The target is acyl carrier protein.

Target sequence: MASQLDFKELQELSAEILGIDPEQVQMDKSFQRDLAADSLDLVELIAAIEDKYDVELPDEELEKMKTIADLWKFLEQKTAERLEA

Starting antibody Fv, numbered sequentially along each chain: VH: DVQLQESGPSLVKPSQTLSLTCSVTGDSVRSRSWSWIRKFPGNRLEYMGYVDVRGSADYNPSLKSRISITRDTSKNQYYLDLNSVTTEDTATYYCANRLLKYWGQGTLVTVSA VL: DIVLTQSPATLSVTPGNSVSLSCRASQSVGFGLHWYQQKSHESPRLLIKFMFVLESGIPSRFSGSGSGTDFTLSINSVETEDFGMYFCQQRLGDIRTFGGGTKLEIK

Computed backbone of the complex, before any changes:
């Protein structure tokens, strides 16, 4: 389906926002520890994610978000909710 | 490129129902959450509520007893109904997506006898 | 309800000078404070999201800063196209609220 998630797209967007190589963006990578993103970098990424996928991330979820996998799970949840509607 | 356009009457009598339509192009009404916002004389903005991707709505508590936001996915439109209007409901009404990034051009509705 | 209080209500500036607009929240909204511009006869335009993230297409002379309850929109070297209304907006929870606005006008 044209609206299904593509991890490569998430990799490319994250790499663009964080200024890193897309190959560094892997599921098990921590934003802070592995990708050197601080909280302001993460906020910029979330803003771009919200625009690209037309989803809203609550502030409390932002504070819990430590890894690329966390972000991916959130997107999977929001995309699944949209398809069920 | 998502585009939104408000339509409906520009004049409504007190005690009547104000009914507006937002026509969406460039995306499906089913795929997003959609909002209504109004701007009063004097430039105050009020968020009125939204309808979500499941068709459920949530409303500003100040309006909850008299507002309805609905959609028709077959026409790619969503709607505002505001019951029992008074002159205090005179405002420019905007449709927008829930993130408030895409806005219609706005339509002025005057409530007058 | 989260009340957003904007000040000043009106700000007069000569083009080329810099200005700062203030927004205070009645409770913490974290980074969840957004800025809109509205010119006469136009729809609101998103300028800054999440306190400091510049929306695509917005000139770099606009910037945002702040913390939890106190937020500032700064415009370096105001241009004539910048005059109009500026609103802060929060989205904590499902219902958004807006500040009362600051009118930026030519001195």
């Amino acid at each position: 389906m044209a609206s299904q998630l593509d991890f490569k797209e998430l990799q490319e967007l994250s790499a663009e926002i964080l200024g890193i190589d897309p190959e560094q963006v892997q599921m098990d990578k921590s934003f802070q520890r592995d990708l050197a993103a601080d909280s302001l970098d993460l906020v910029e990424l979330i803003a771009a994610i919200e625009d690209k996928y037309d989803v809203e991330l609550p502030d409390e979820e932002l504070e819990k978000m430590k890894t690329i996998a966390d972000l991916w799970k959130f997107l999977e949840q929001k995309t699944a909710e949209r398809l069920e509607a | 490129d998502v585009q939104l356009q408000e339509s409906g009457p520009s004049l409504v009598k007190p005690s009547q129902t104000l009914s507006l339509t937002c026509s969406v192009t460039g995306d499906s009404v089913r795929s997003r959450s959609w909002s209504w916002i109004r701007k009063f004389p004097g430039n105050r903005l009020e968020y009125m509520g939204y309808v979500d991707v499941r068709g459920s709505a949530d409303y500003n508590p100040s309006l909850k007893s008299r507002i309805s936001i609905t959609r028709d996915t077959s026409k790619n439109q969503y709607y505002l109904d505001l019951n029992s209007v008074t002159t205090e409901d005179t405002a420019t009404y905007y449709c927008a997506n829930r993130l408030l990034k895409y806005w219609g051009q706005g339509t002025l509705v005057t409530v007058s006898a | 309800d989260i009340v957003l209080t904007q000040s000043p209500a009106t700000l007069s500036v000569t083009p080329g000078n810099s200005v700062s607009l203030s927004c205070r929240a009645s409770q913490s909204v974290g980074f969840g404070l957004h800025w809109y511009q509205q010119k006469s006869h136009e729809s609101p335009r998103l300028l800054i999201k999440f306190m400091f993230v510049l929306e695509s297409g917005i000139p770099s002379r606009f910037s945002g800063s702040g913390s939890g309850t106190d937020f500032t929109l700064s415009i370096n070297s105001v241009e004539t196209e910048d005059f109009g209304m500026y609103f802060c907006q929060q989205r904590l929870g499902d219902i958004r609220t807006f500040g009362g606005g600051t009118k930026l006008e030519i001195k």

All structures and binding outcomes described here come from computation, and none has been measured.

The first trial makes the light-chain replacement R96K in CDR-L3, and it is predicted to be tolerated, with no real change in standing. Lysine keeps the salt bridge that arginine makes with target E56, so either positive side chain seems to serve. Heavy-chain N97 and L99 lose touch with target D54 at no evident cost. The starting design remains the current lead.

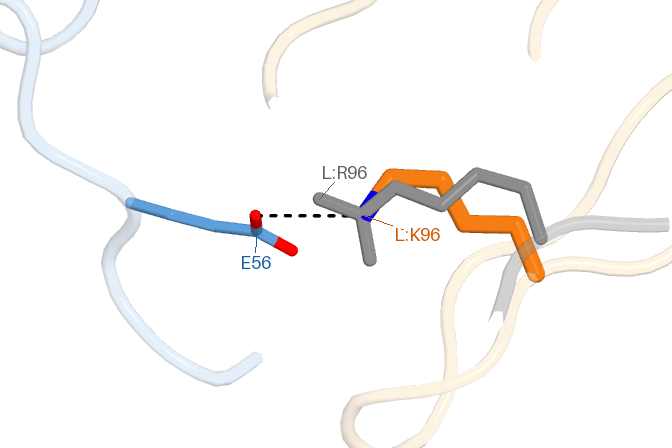
Light-chain R96K beside target E56, with the old side chain in gray, the new one in orange and target residues in blue. Only one of the repeated predictions is pictured each time, with dashes for its possible hydrogen bonds; a bond that most other predictions lack is treated as absent in the text.

Next comes light-chain F50R/F52L in CDR-L2, which underperforms in silico and is dropped. In the current lead, these phenylalanines lie along a target helix, F50 against V43, A47 and E50, and F52 against L40 and V43. The variant cannot be placed reliably. Putting a charge and a smaller side chain on this largely nonpolar surface probably spoils the fit, though the two effects cannot be separated.

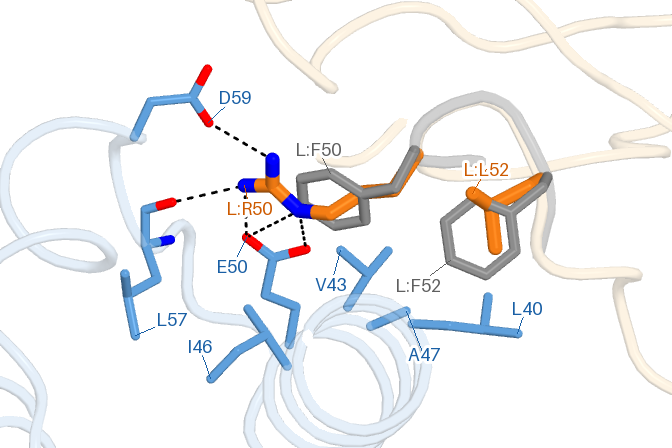
Light-chain F50R/F52L with target L40, V43, I46, A47, E50, L57 and D59.

Light-chain R91K, in CDR-L3, is predicted to be damaging and is not kept. R91 forms salt bridges with target E50 and E56 and also rests against E56, whereas the lysine variant has no dependable binding mode. Since the charge is unchanged, this site likely needs arginine's reach and its broad guanidinium group, which can engage neighboring carboxylates together.

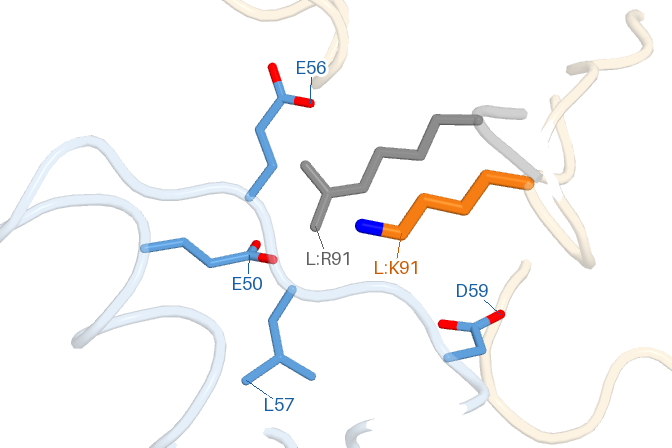
Light-chain R91K with target E50, E56, L57 and D59.

With light-chain F52L/R96Y, the design underperforms the current lead in silico and is set aside. The pair removes the ring covering target L40 and V43 and the charge that pairs with target E56. Either loss could matter, and the modelled complex is too uncertain to show what the new side chains do.

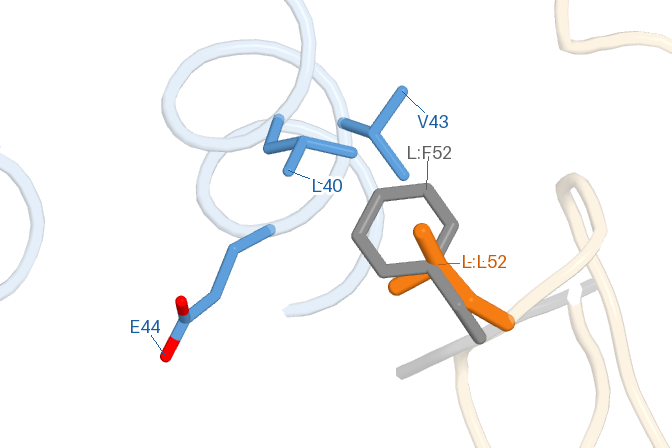
Light-chain F52L near target L40, V43 and E44.

The light-chain replacement G32F, in CDR-L1, is predicted to be advantageous. Glycine only grazes target D59, but phenylalanine lies against both D59 and L62, apparently filling unused space. Around it, light-chain F50 reaches target I46, light-chain R91 gains a hydrogen bond to the backbone of target L57, and heavy-chain R98 settles against target E56. Heavy-chain N97 and L99 give up their contacts with target D54. This variant becomes the current lead.

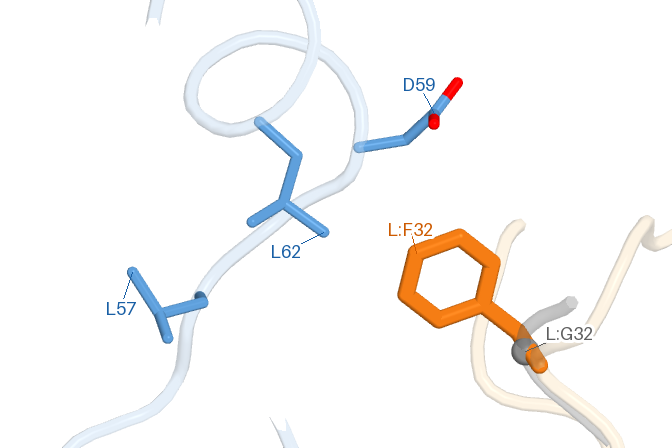
Light-chain G32F with target L57, D59 and L62.

Combining heavy-chain L99F in CDR-H3 with light-chain F50D is predicted to be severely damaging, and neither is retained. L99 sits against target E50 and E56, while light-chain F50 covers target V43, I46, A47 and E50. No trustworthy pose emerges for the variant. Aspartate would strip away that cover and put a negative charge near target E50, a plausible penalty, but the bulkier ring at heavy-chain 99 may contribute too.

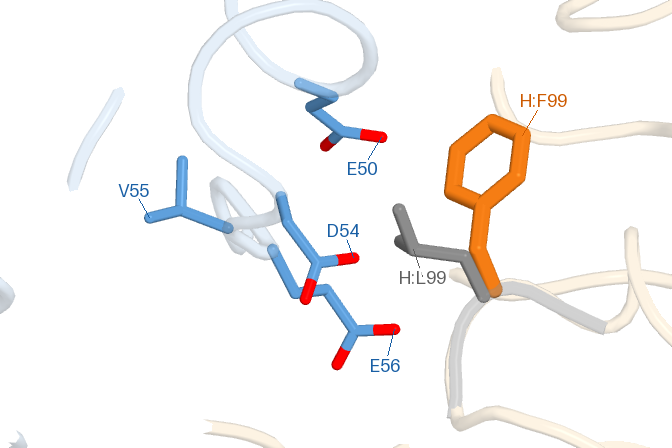
Heavy-chain L99F, laid onto the earlier design's pose, with target E50, D54, V55 and E56.

Heavy-chain R32K/R98K, in CDR-H1 and CDR-H3, outperforms the current lead in silico and takes its place. K32 preserves the salt bridge and packing with target D54 and now also lies against target R82, as does neighboring heavy-chain S31. K98 contacts target E56 just as arginine does. The added packing on R82 may explain the gain, even though heavy-chain D27 moves near the like-charged target D54, but this trial cannot assign it to either replacement.

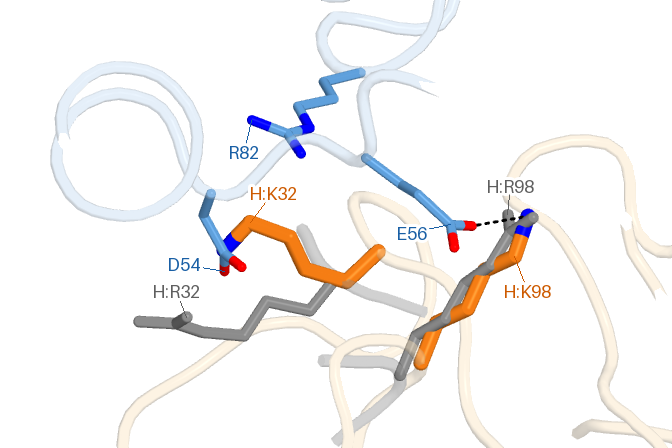
Heavy-chain R32K/R98K with target D54, E56 and R82.

Heavy-chain R30N/K32Q, both in CDR-H1, is predicted to be tolerated but brings no gain, so the current lead stands. Position 30 exchanges a salt bridge with target E84 for contact with target A85. Q32 only brushes target D54 and R82, losing the salt bridge, and heavy-chain S31 no longer packs against R82. The contacts do not explain why so much can go so cheaply, though the result suggests that these CDR-H1 charges are not essential.

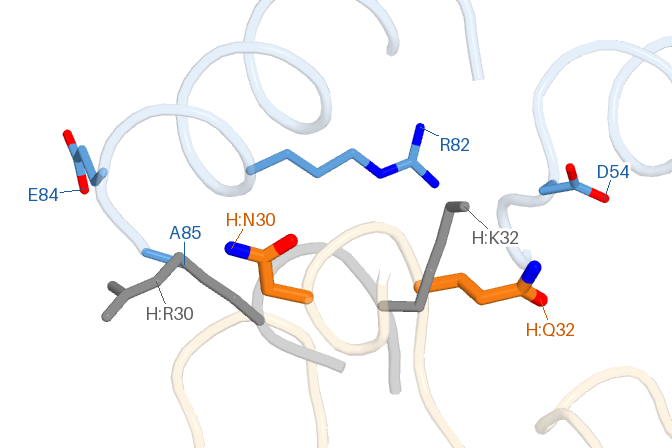
Heavy-chain R30N/K32Q with target D54, R82, E84 and A85.

The next trial, heavy-chain S31Q/L99R, outperforms in silico by a wide margin. Q31 keeps the backbone hydrogen bond and packing with target R82, adds a hydrogen bond to that residue's backbone, and reaches target M1. At position 99, leucine lies against target E50, V55 and E56, a nonpolar side chain in mostly acidic surroundings. Arginine packs along target E50, D54 and E56 and forms salt bridges with D51 and D54, which looks like a better chemical match. Heavy-chain K101 loses its salt bridge to target D51, and heavy-chain K32 now sits near the positive charge of target R82. The two replacements share the credit, and both enter the current lead.

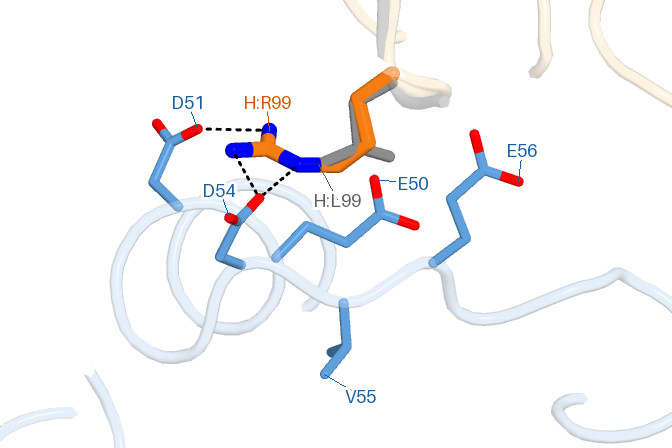
Heavy-chain L99R with target E50, D51, D54, V55 and E56.

Light-chain F32Y/F50Y is predicted to be damaging and is not adopted. Y50 keeps the packing of phenylalanine and adds a hydrogen bond to target E50. Y32 stays against target D59 and bonds to its backbone, but loses target L62. Light-chain K49 gains contact with target A47, while light-chain R91 loses its bond to the backbone of target L57. The new hydrogen bonds apparently do not repay these losses, perhaps because hydroxyl groups must shed water to enter the interface.

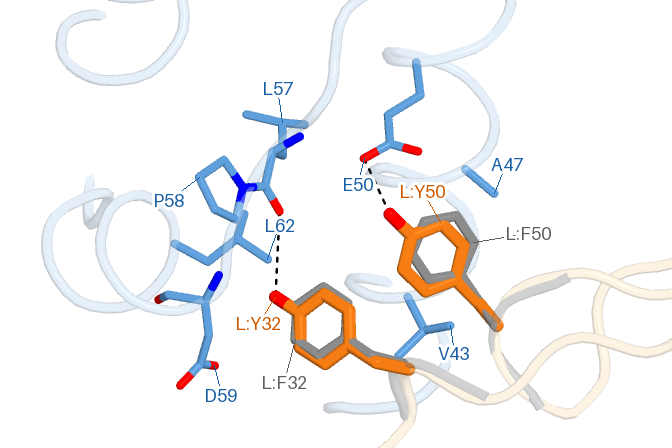
Light-chain F32Y/F50Y with target V43, A47, E50, L57, P58, D59 and L62.

For light-chain F31W/R91V, the design underperforms badly in silico, and the current lead is unchanged. F31, in CDR-L1, rests on target V43 and I46, while R91 ties together target E50, E56 and the L57 backbone. The variant finds no convincing placement. Valine cannot reproduce those polar interactions, and even lysine falls short at this position, so losing R91 is a likely cause. The effect of tryptophan alone remains unknown.

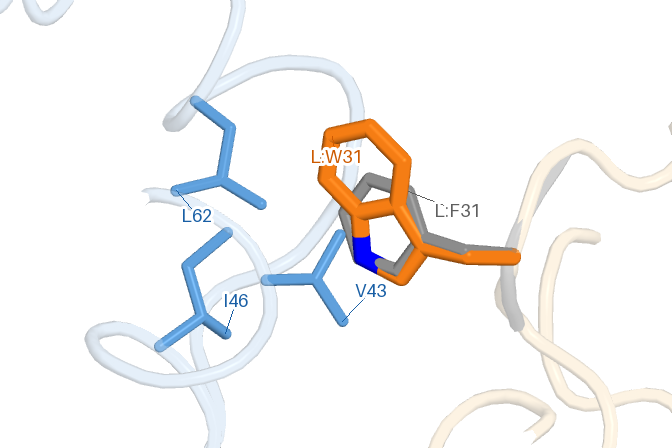
Light-chain F31W, laid onto the earlier design's pose, with target V43, I46 and L62.

Light-chain F32I/R96Y is predicted to be strongly damaging and is discarded. It removes the ring against target D59 and L62 along with the salt bridge to target E56, and the resulting pose is unreliable. Branched isoleucine may fill the space less well than a flat ring. R96Y has now appeared in two underperforming pairs, which casts suspicion on it without isolating its effect.

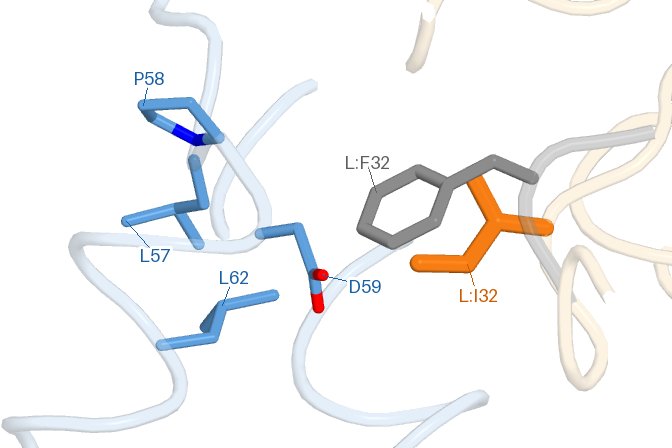
Light-chain F32I, laid onto the earlier design's pose, with target L57, P58, D59 and L62.

On its own, heavy-chain R99H underperforms the current lead heavily in silico and is not carried forward. Arginine's packing on target E50, D54 and E56 and its salt bridges to D51 and D54 give way to an ill-defined complex. Histidine is shorter and mostly uncharged at neutral pH, so it probably cannot serve this acidic cluster as arginine does.

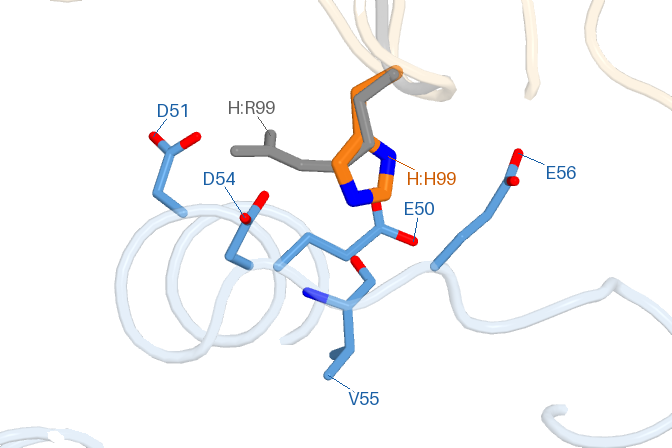
Heavy-chain R99H with target E50, D51, D54, V55 and E56.

Heavy-chain Q31R/R99P is predicted to be damaging, so the current lead holds. R31 still lies against target R82 but loses the hydrogen bonds and the contact with target M1. P99 touches only target E56, leaving no salt bridges from this position. Heavy-chain K98 also stops packing on E56, although heavy-chain K32 escapes the charge of target R82. Both sites lose interactions, and either could account for the decline.

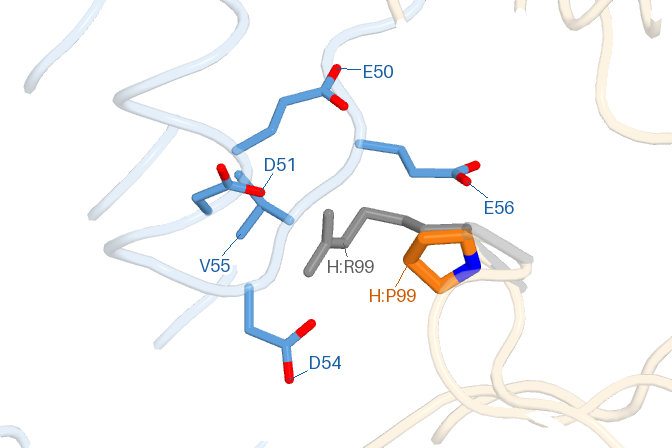
Heavy-chain R99P with target E50, D51, D54, V55 and E56.

Restoring arginine with heavy-chain K98R is predicted to be tolerated, about level with the current lead, and lysine stays. Arginine keeps the salt bridge to target E56 but not the packing against it. The two cations seem interchangeable here, which hints that the earlier R32K/R98K gain owes more to position 32, although the background has since changed.

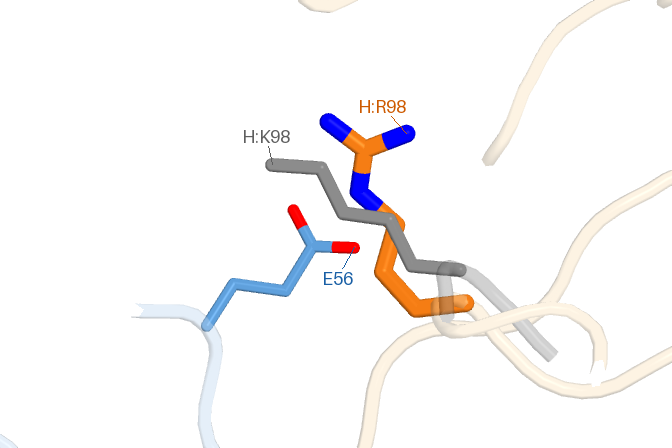
Heavy-chain K98R beside target E56.

The best design overall carries light-chain G32F and heavy-chain S31Q/R32K/R98K/L99R. It far outperforms the starting design in silico, and its interface is modelled with confidence.

Final sequence: VH: DVQLQESGPSLVKPSQTLSLTCSVTGDSVRQKSWSWIRKFPGNRLEYMGYVDVRGSADYNPSLKSRISITRDTSKNQYYLDLNSVTTEDTATYYCANKRLKYWGQGTLVTVSA VL: DIVLTQSPATLSVTPGNSVSLSCRASQSVGFFLHWYQQKSHESPRLLIKFMFVLESGIPSRFSGSGSGTDFTLSINSVETEDFGMYFCQQRLGDIRTFGGGTKLEIK

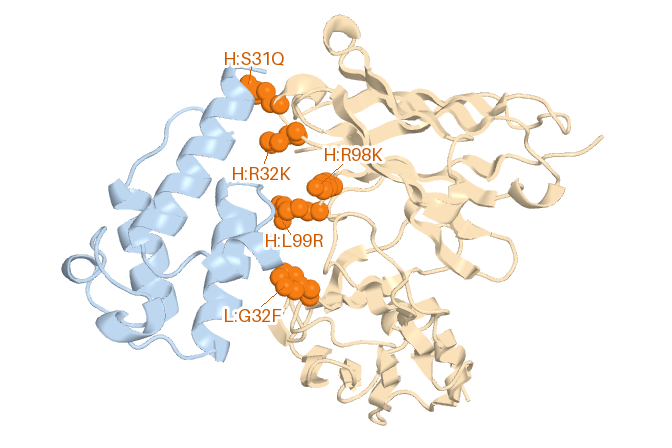
The whole final complex, with the target in pale blue, the binder in pale orange and side chains that differ from the start as orange spheres.

The predictions favor a binder that meets the target's acidic stretch, E50, D51, D54 and E56, with long, positive side chains. Arginine is preferred at heavy-chain 99 and light-chain 91, where it spans several target residues. Lysine and arginine do about equally well at heavy-chain 98 and light-chain 96, which each pair with target E56. In CDR-H1, the favored design has heavy-chain Q31 and K32 against target R82, though charge at heavy-chain 30 and 32 appears dispensable.

The nonpolar surface of target L40, V43, I46, A47 and L62 is best covered, in these models, by phenylalanines at light-chain 31, 32, 50 and 52. The clearest evidence is at light-chain 32, where the ring alone improves on glycine, while the other positions are tested only in pairs. The predictions argue against shortening or neutralizing the two key arginines, and more tentatively against removing the charge at light-chain 96 or exchanging those phenylalanines for charged, aliphatic or hydroxyl-bearing side chains.